# Designing a minibinder for S-adenosylmethionine decarboxylase

The target is S-adenosylmethionine decarboxylase proenzyme from the TACK group, possibly a single domain of it.

Target sequence: MVPNGLGRHLIVEVWGVDPALLDDEARLREVLIEAAKRAGGRVIGVLFHKFKPQGVTGVVAIAESHISVHTWPEYGYAAIDIFTCGSHVDPWKAFEHSVDALKPKSVSVFEVKRGILPEGEKV

Starting binder: GRLFEVDEDENIITFYDADGETILQLFDIEEPSEEGDYKRYEAIPLDENGEPDENANTQVRFYERQ

Folding the sequences together gives this model.
């Protein structure tokens, strides 16, 4: 299988997630680091911030891109970005782990291919 | 709020704004598959005329926990 572009970007909405989980900075950090590893990424940096009165923003940088989250516990909602480059990294593995860990009631996910190459180099 | 609603009789998913009432987008769907505790829907956005509006660089999926 040959990728049709340089990167794959999953834009994920999760709803109906336990608010306590969405406000748990340490747990969310664990989840996203493991998601990055399952995707085949090499983690190079982590930055998480817990807001008042609630909510978490986090980024896990990997050699080929990143995984990020921003949560709104008050709505049971989180926005997750999974951007990967390179054929050895599979963003859907990160997605699967994140959903398994967060156990949302519903999910929407848009996969956008980035870096679409000129004619003759398509997947 | 409600993220989306599934109408399996019409094979449509209605995707809502944060207010749970304003329709942002309609999607045409096929029969769901099952994945763990979830139904998974492969979805194609519909244009203003109700026709599939495929985008070569975008795929859309919805999951609903059973």
């Amino acid at each position: 299988m040959v990728p049709n572009g340089l990167g794959r970007h999953l834009i994920v909405e999760v709803w109906g997630v336990d608010p306590a989980l969405l406000d748990d900075e340490a747990r969310l950090r664990e989840v996203l680091i493991e998601a990055a590893k399952r995707a085949g990424g090499r983690v190079i940096g982590v930055l998480f911030h817990k807001f008042k009165p609630q909510g978490v923003t986090g980024v896990v940088a990997i050699a080929e891109s990143h995984i990020s989250v921003h949560t709104w516990p008050e709505y049971g909602y989180a926005a997750i970005d999974i951007f990967t480059c390179g054929s050895h990294v599979d963003p859907w593995k990160a997605f699967e782990h994140s959903v398994d860990a967060l156990k949302p009631k519903s999910v929407s996910v848009f996969e956008v291919k980035r870096g679409i190459l000129p004619e003759g180099e398509k997947v | 709020g409600r993220l989306f609603e599934v109408d399996e009789d019409e094979n449509i998913i209605t995707f809502y704004d944060a207010d749970g009432e304003t329709i942002l987008q309609l999607f045409d769907i096929e029969e769901p598959s099952e994945e763990g505790d979830y139904k998974r829907y492969e979805a194609i956005p519909l244009d203003e005329n109700g026709e599939p509006d495929e985008n070569a660089n975008t795929q859309v999926r919805f999951y609903e926990r059973q």

All structures and binding outcomes here are computed predictions, not laboratory measurements.

## 1. Y38->F

Binder Y38 rests against target V99 and P104 and hydrogen-bonds to the P104 backbone. Can phenylalanine do the same job?

Prediction: The mutant is far inferior by the score to the parent, meaning the best design so far, which carries on unchanged. It has no reliable pose, probably because phenylalanine lacks the hydroxyl for that bond.

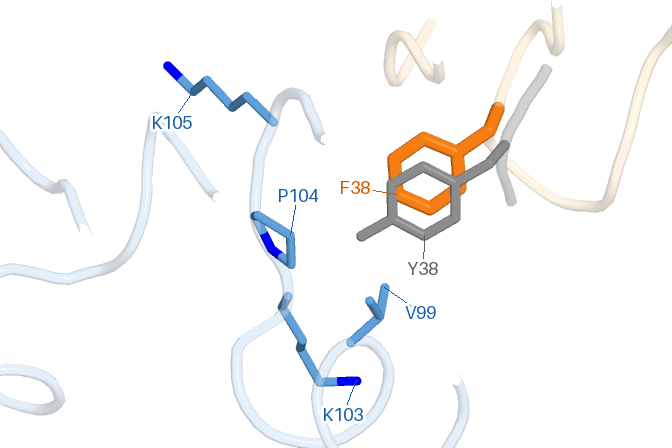
Y38->F near target V99, K103, P104 and K105, with the old side chain gray, the new one orange and target residues blue. Throughout, dashed lines are the polar contacts of just the one model drawn; only those that persist from model to model count as bonds in the text.

## 2. F15->L

Binder F15, in strand 2, only grazes target S108. What does a smaller hydrophobic residue do here?

Prediction: The substitution is helpful, and the mutant becomes the parent. L15 makes no steady target contact, so the benefit may come from packing within the binder.

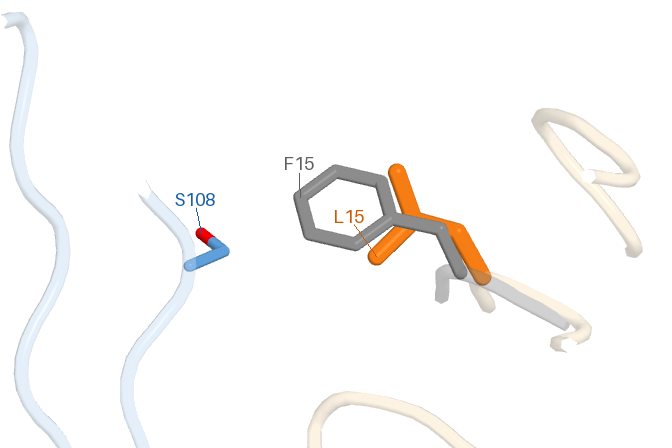
F15->L beside target S108.

## 3. L3->P, N55->D, T58->V, Q59->E

In the binder's loops, L3 touches target W15, N55 has no steady partner, and T58 brushes target F110, E111 and V112. Strand residue Q59 pairs backbones with E111. How does the combination fare?

Prediction: It is superior by the score, and all four substitutions carry forward. P3 still touches W15, D55 stays free, and V58 settles against F110. E59 keeps the pairing despite E111's like charge. Binder N57 now hydrogen-bonds to the target K113 backbone in place of a backbone-to-backbone bond. Hydrophobic contact at V58 may help, but no single substitution can be credited.

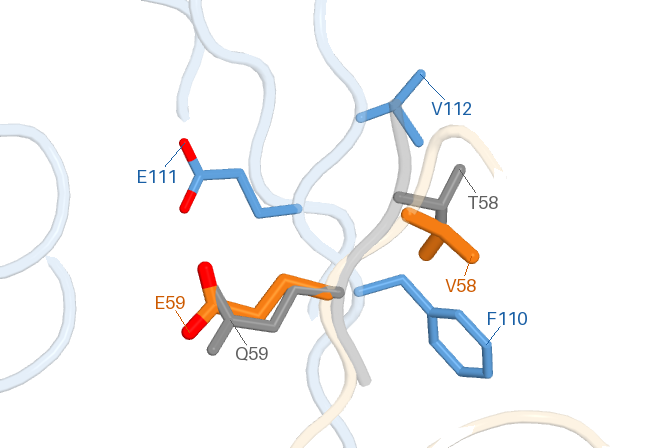
Q59->E and T58->V beside target F110, E111 and V112.

## 4. P3->I

Binder P3 lies against target W15. Would isoleucine suit this spot?

Prediction: The substitution is very harmful, leaving the binder without a dependable placement. Proline's rigid ring may hold the loop in a shape that fits W15.

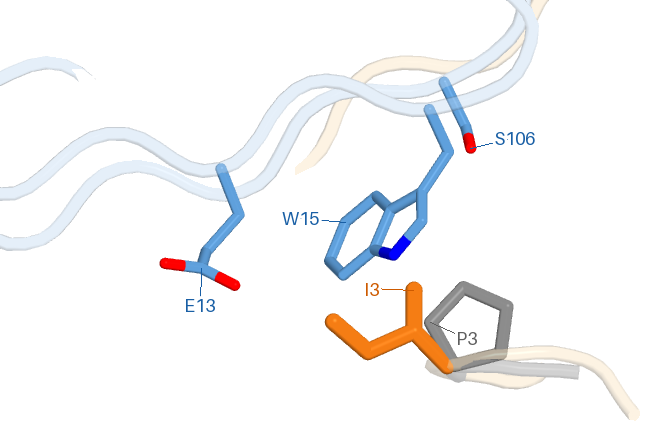
P3->I laid onto the parent's pose, near target E13, W15 and S106.

## 5. L15->V

Binder L15 has no lasting contact with the target. What if it shrinks further?

Prediction: By the score this mutant is far inferior, and its pose is uncertain. Target contacts do not explain why. Leucine may fit the binder's fold better than either bulky phenylalanine or short valine.

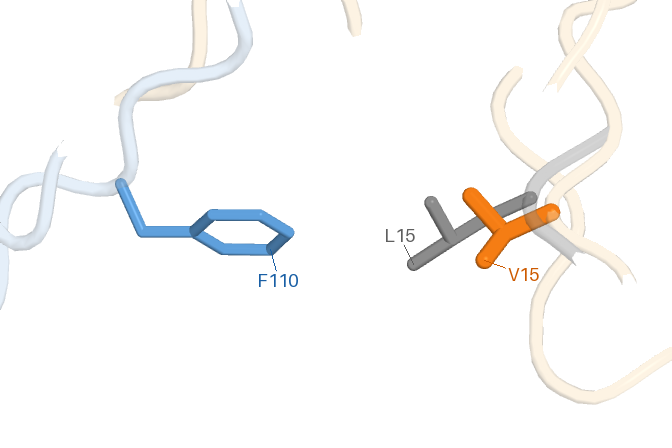
L15->V laid onto the parent's pose, near target F110.

## 6. R61->F

Binder R61, in strand 5, leans on target W92 and V109 and pairs backbones with V109. Does an aromatic ring suit these hydrophobic neighbors?

Prediction: Phenylalanine is strongly harmful, and no credible pose emerges. Arginine's flexible stem may fit along W92 where a rigid ring cannot.

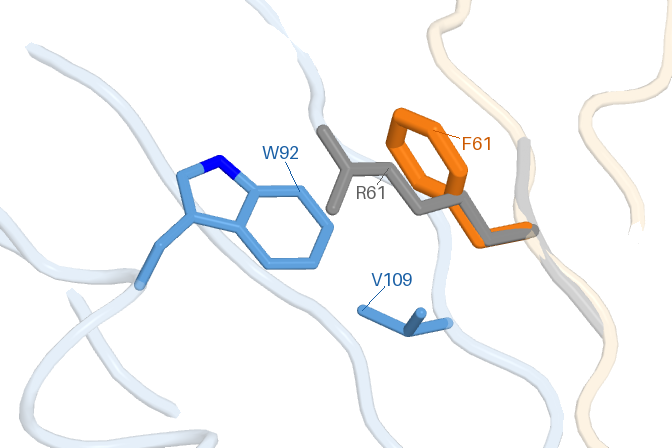
R61->F laid onto the parent's pose, beside target W92 and V109.

## 7. P32->I

Binder P32, in strand 3, makes no steady target contact. What follows from replacing it?

Prediction: This mutant is superior by the score and takes over as parent. I32 also stays off the target, while binder F4 gains contact with target V107. Isoleucine suits strands better than proline does, so it may steady the binder's sheet.

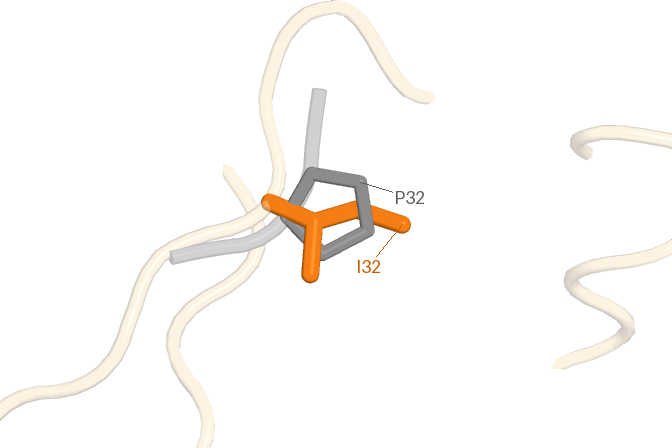
P32->I, with no target residue close enough to draw.

## 8. Y38->F, V60->Y, Y63->F, R65->I

Binder Y38 meets target V99 and P104, V60 meets F110, and Y63 meets F95 and V107. Binder R65 lies along target K105 and hydrogen-bonds to the K103 backbone. What happens when all four change?

Prediction: The set is very harmful, with no trustworthy pose. Y38->F was already damaging alone, so the other substitutions cannot be judged from this.

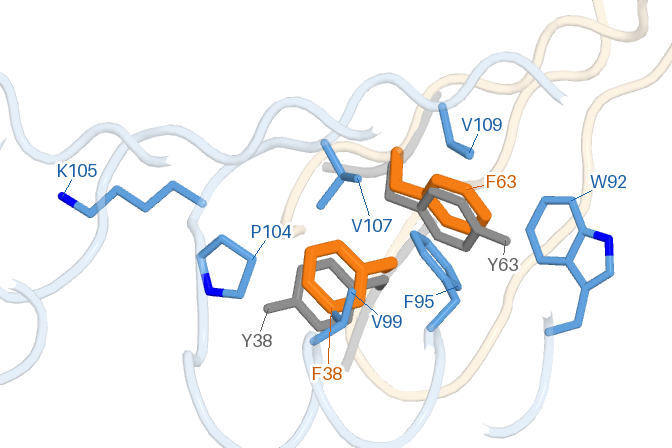
Y63->F and Y38->F among target W92, F95, V99, P104, K105, V107 and V109.

## 9. R65->K

Besides its bond to the target K103 backbone, binder R65 touches K105 and pairs backbones with it. Is lysine interchangeable with arginine here?

Prediction: Lysine is inferior by the score, so R65 stays. K65 preserves the K105 contacts but loses the bond to K103, suggesting that arginine's longer reach and guanidinium group matter beyond charge.

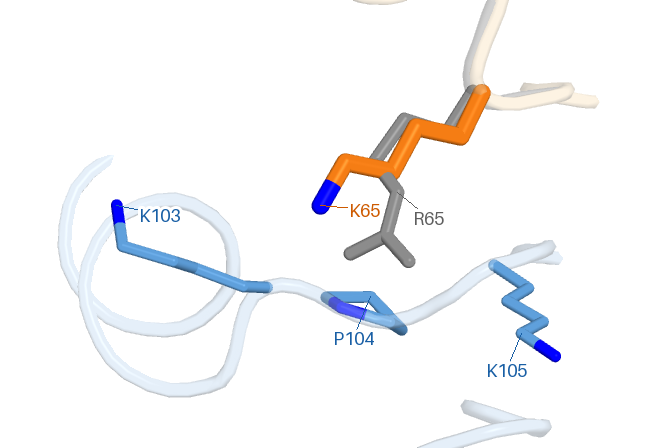
R65->K beside target K103, P104 and K105.

## 10. V60->L

Binder V60 sits against target F110. How does a longer side chain do?

Prediction: The substitution is harmful and is dropped. L60 still meets F110, but binder F4 trades target S106 and V107 for F110. Binder R2 gains target W15, and V58 gains V112. The extra bulk may nudge neighbors out of a better arrangement.

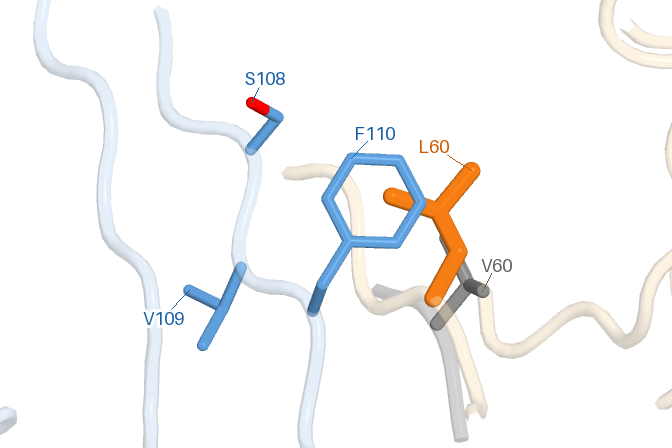
V60->L beside target S108, V109 and F110.

## 11. Y63->N

Binder Y63 covers target F95 and V107 and pairs backbones with V107. Can a small polar residue serve?

Prediction: Asparagine proves far inferior by the score, with no settled pose. It probably cannot cover this hydrophobic patch between the target's helix and strand.

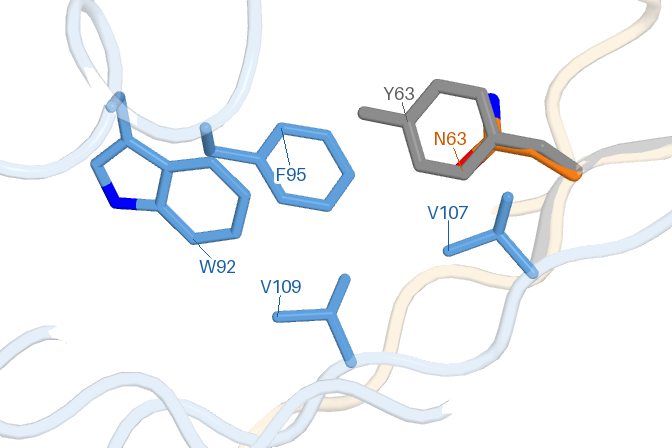
Y63->N laid onto the parent's pose, near target W92, F95, V107 and V109.

## 12. P3->L, L15->F, V58->T, E59->Q

Binder P3 touches target W15, L15 has no steady partner, V58 touches F110, and E59 pairs with the like-charged E111. What does restoring the starting residues do?

Prediction: The reversal is strongly harmful. L3 loses W15, while F15 and T58 touch F110 and Q59 keeps the backbone pairing. Removing the like charge does not rescue the mutant. The lost W15 contact and the return of F15 may both contribute.

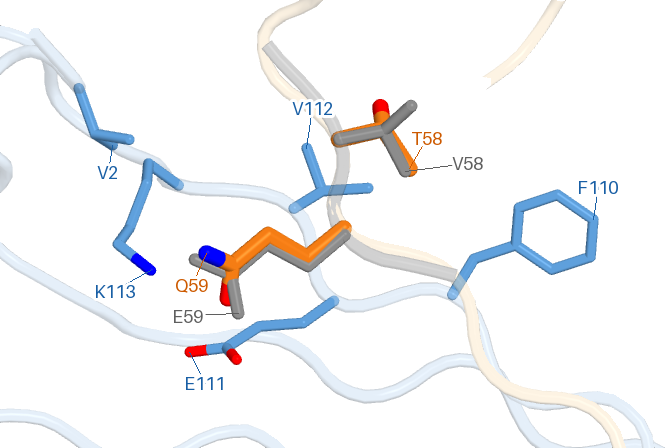
E59->Q and V58->T near target V2, F110, E111, V112 and K113.

## 13. F62->T

Binder F62 lies over target S108. Would threonine, a polar strand-former, suit that serine?

Prediction: The mutant is far inferior by the score and cannot be placed with confidence. The small serine may leave room that a broad ring fills better.

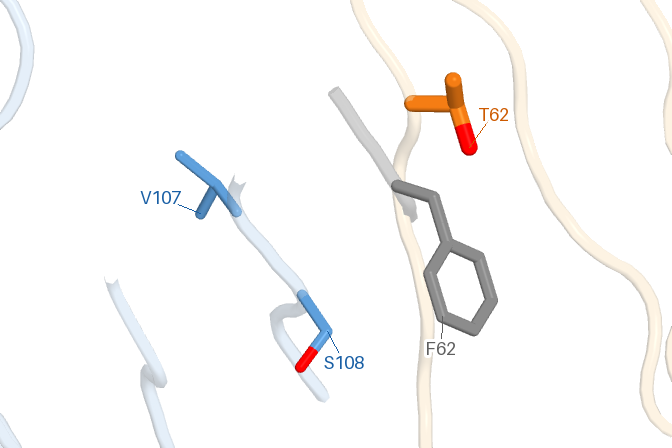
F62->T laid onto the parent's pose, beside target V107 and S108.

## 14. F27->E, E59->L, V60->A, E64->Y

Binder F27 and V60 both contact target F110, E59 pairs backbones with E111, and E64 skims K105. How does this set compare with the parent?

Prediction: Together the substitutions are very harmful, and no convincing pose remains. Stripping hydrophobic cover from F110 is a plausible cause, though no substitution is isolated.

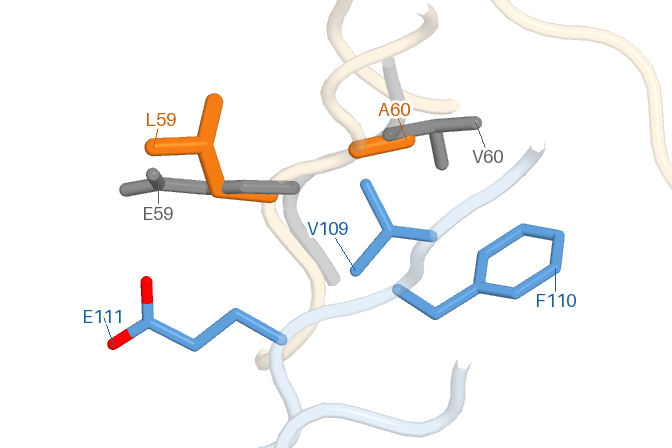
E59->L and V60->A beside target V109, F110 and E111.

## 15. F62->M

Binder F62 is still in place over target S108. Can a flexible hydrophobic chain replace its ring?

Prediction: Methionine is far inferior by the score. M62 reaches S108, but the pose shifts: binder P3 loses target W15, F4 loses S106 and V107, and V58 gains V112. With the threonine result, this suggests that the ring's shape helps position the binder.

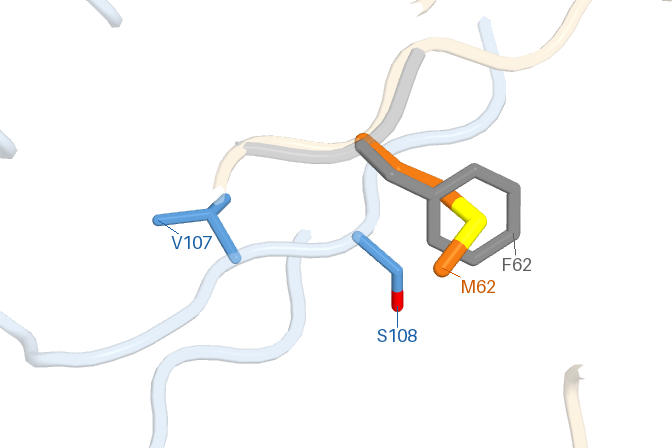
F62->M beside target V107 and S108.

## 16. P3->R

Binder P3 contacts target W15, and arginine can stack on tryptophan rings. What does that exchange bring?

Prediction: Arginine is highly harmful, leaving the pose in doubt. As with isoleucine, losing proline's constraint on the loop may be the cause.

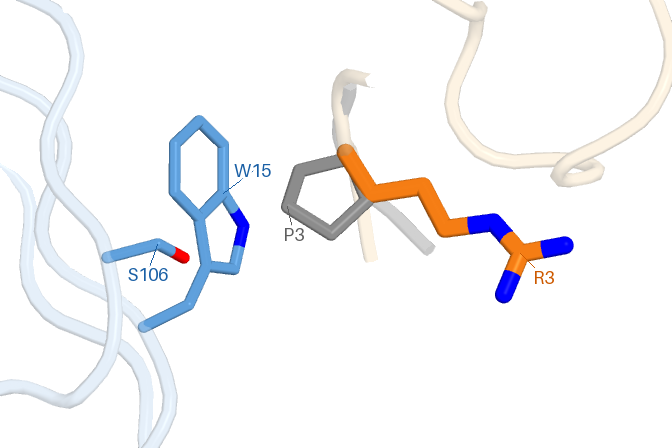
P3->R laid onto the parent's pose, near target W15 and S106.

## 17. E64->I

Binder E64, in strand 5, only skims target K105. What comes of trading its charge for a branched hydrophobic side chain?

Prediction: The substitution is helpful and is kept. I64 lightly touches K105 and S106, and binder R2 gains contact with target W15 and S106. Isoleucine may firm up the strand and help the nearby loop settle.

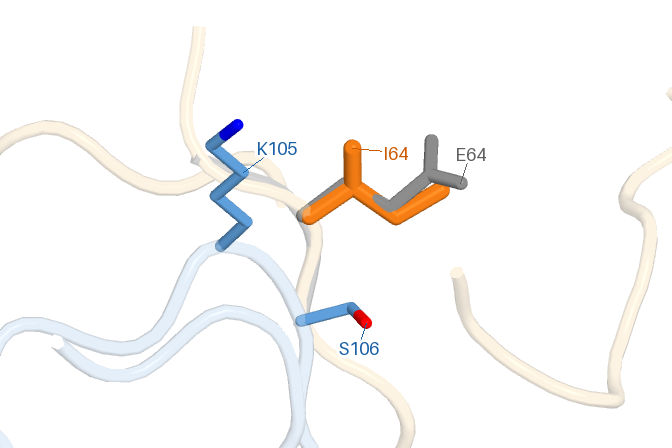
E64->I beside target K105 and S106.

## The resulting design

Mutant 17 is the best overall, far superior to the start by the score, with a confidently predicted interface. It carries L3->P, F15->L, P32->I, N55->D, T58->V, Q59->E and E64->I.

Final binder: GRPFEVDEDENIITLYDADGETILQLFDIEEISEEGDYKRYEAIPLDENGEPDEDANVEVRFYIRQ

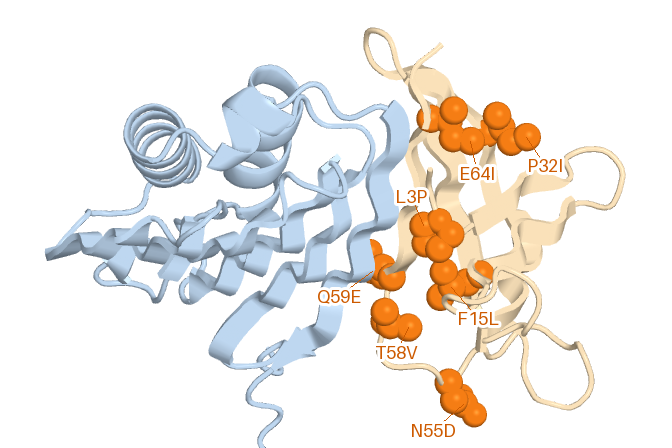
The final complex, with the target pale blue, the binder pale orange and side chains that differ from the start as orange spheres.

## What this target wants

The predictions favor a binder strand that pairs through residues 59, 61, 63 and 65 with the backbone of target E111, V109, V107 and K105. Toward the target's helices, they favor a flexible arginine at binder 61 against W92, a large ring at 63 over F95, and tyrosine at 38 to touch V99 and bond to P104. Arginine at 65 reaches the K103 backbone.

Along the target's sheet, they favor phenylalanine at binder 62 over S108, hydrophobic F27, V58 and a compact V60 around F110, and proline at 3, flanked by R2 and F4, against W15. Binder L15, I32 and I64 are favored despite little or no target contact, perhaps because they support the fold.

The predictions argue against removing the Y38 hydroxyl, replacing P3 or F62, or putting valine at 15, leucine at 60, phenylalanine at 61, asparagine at 63 or lysine at 65. Even conservative substitutions at these binder positions are predicted to be harmful.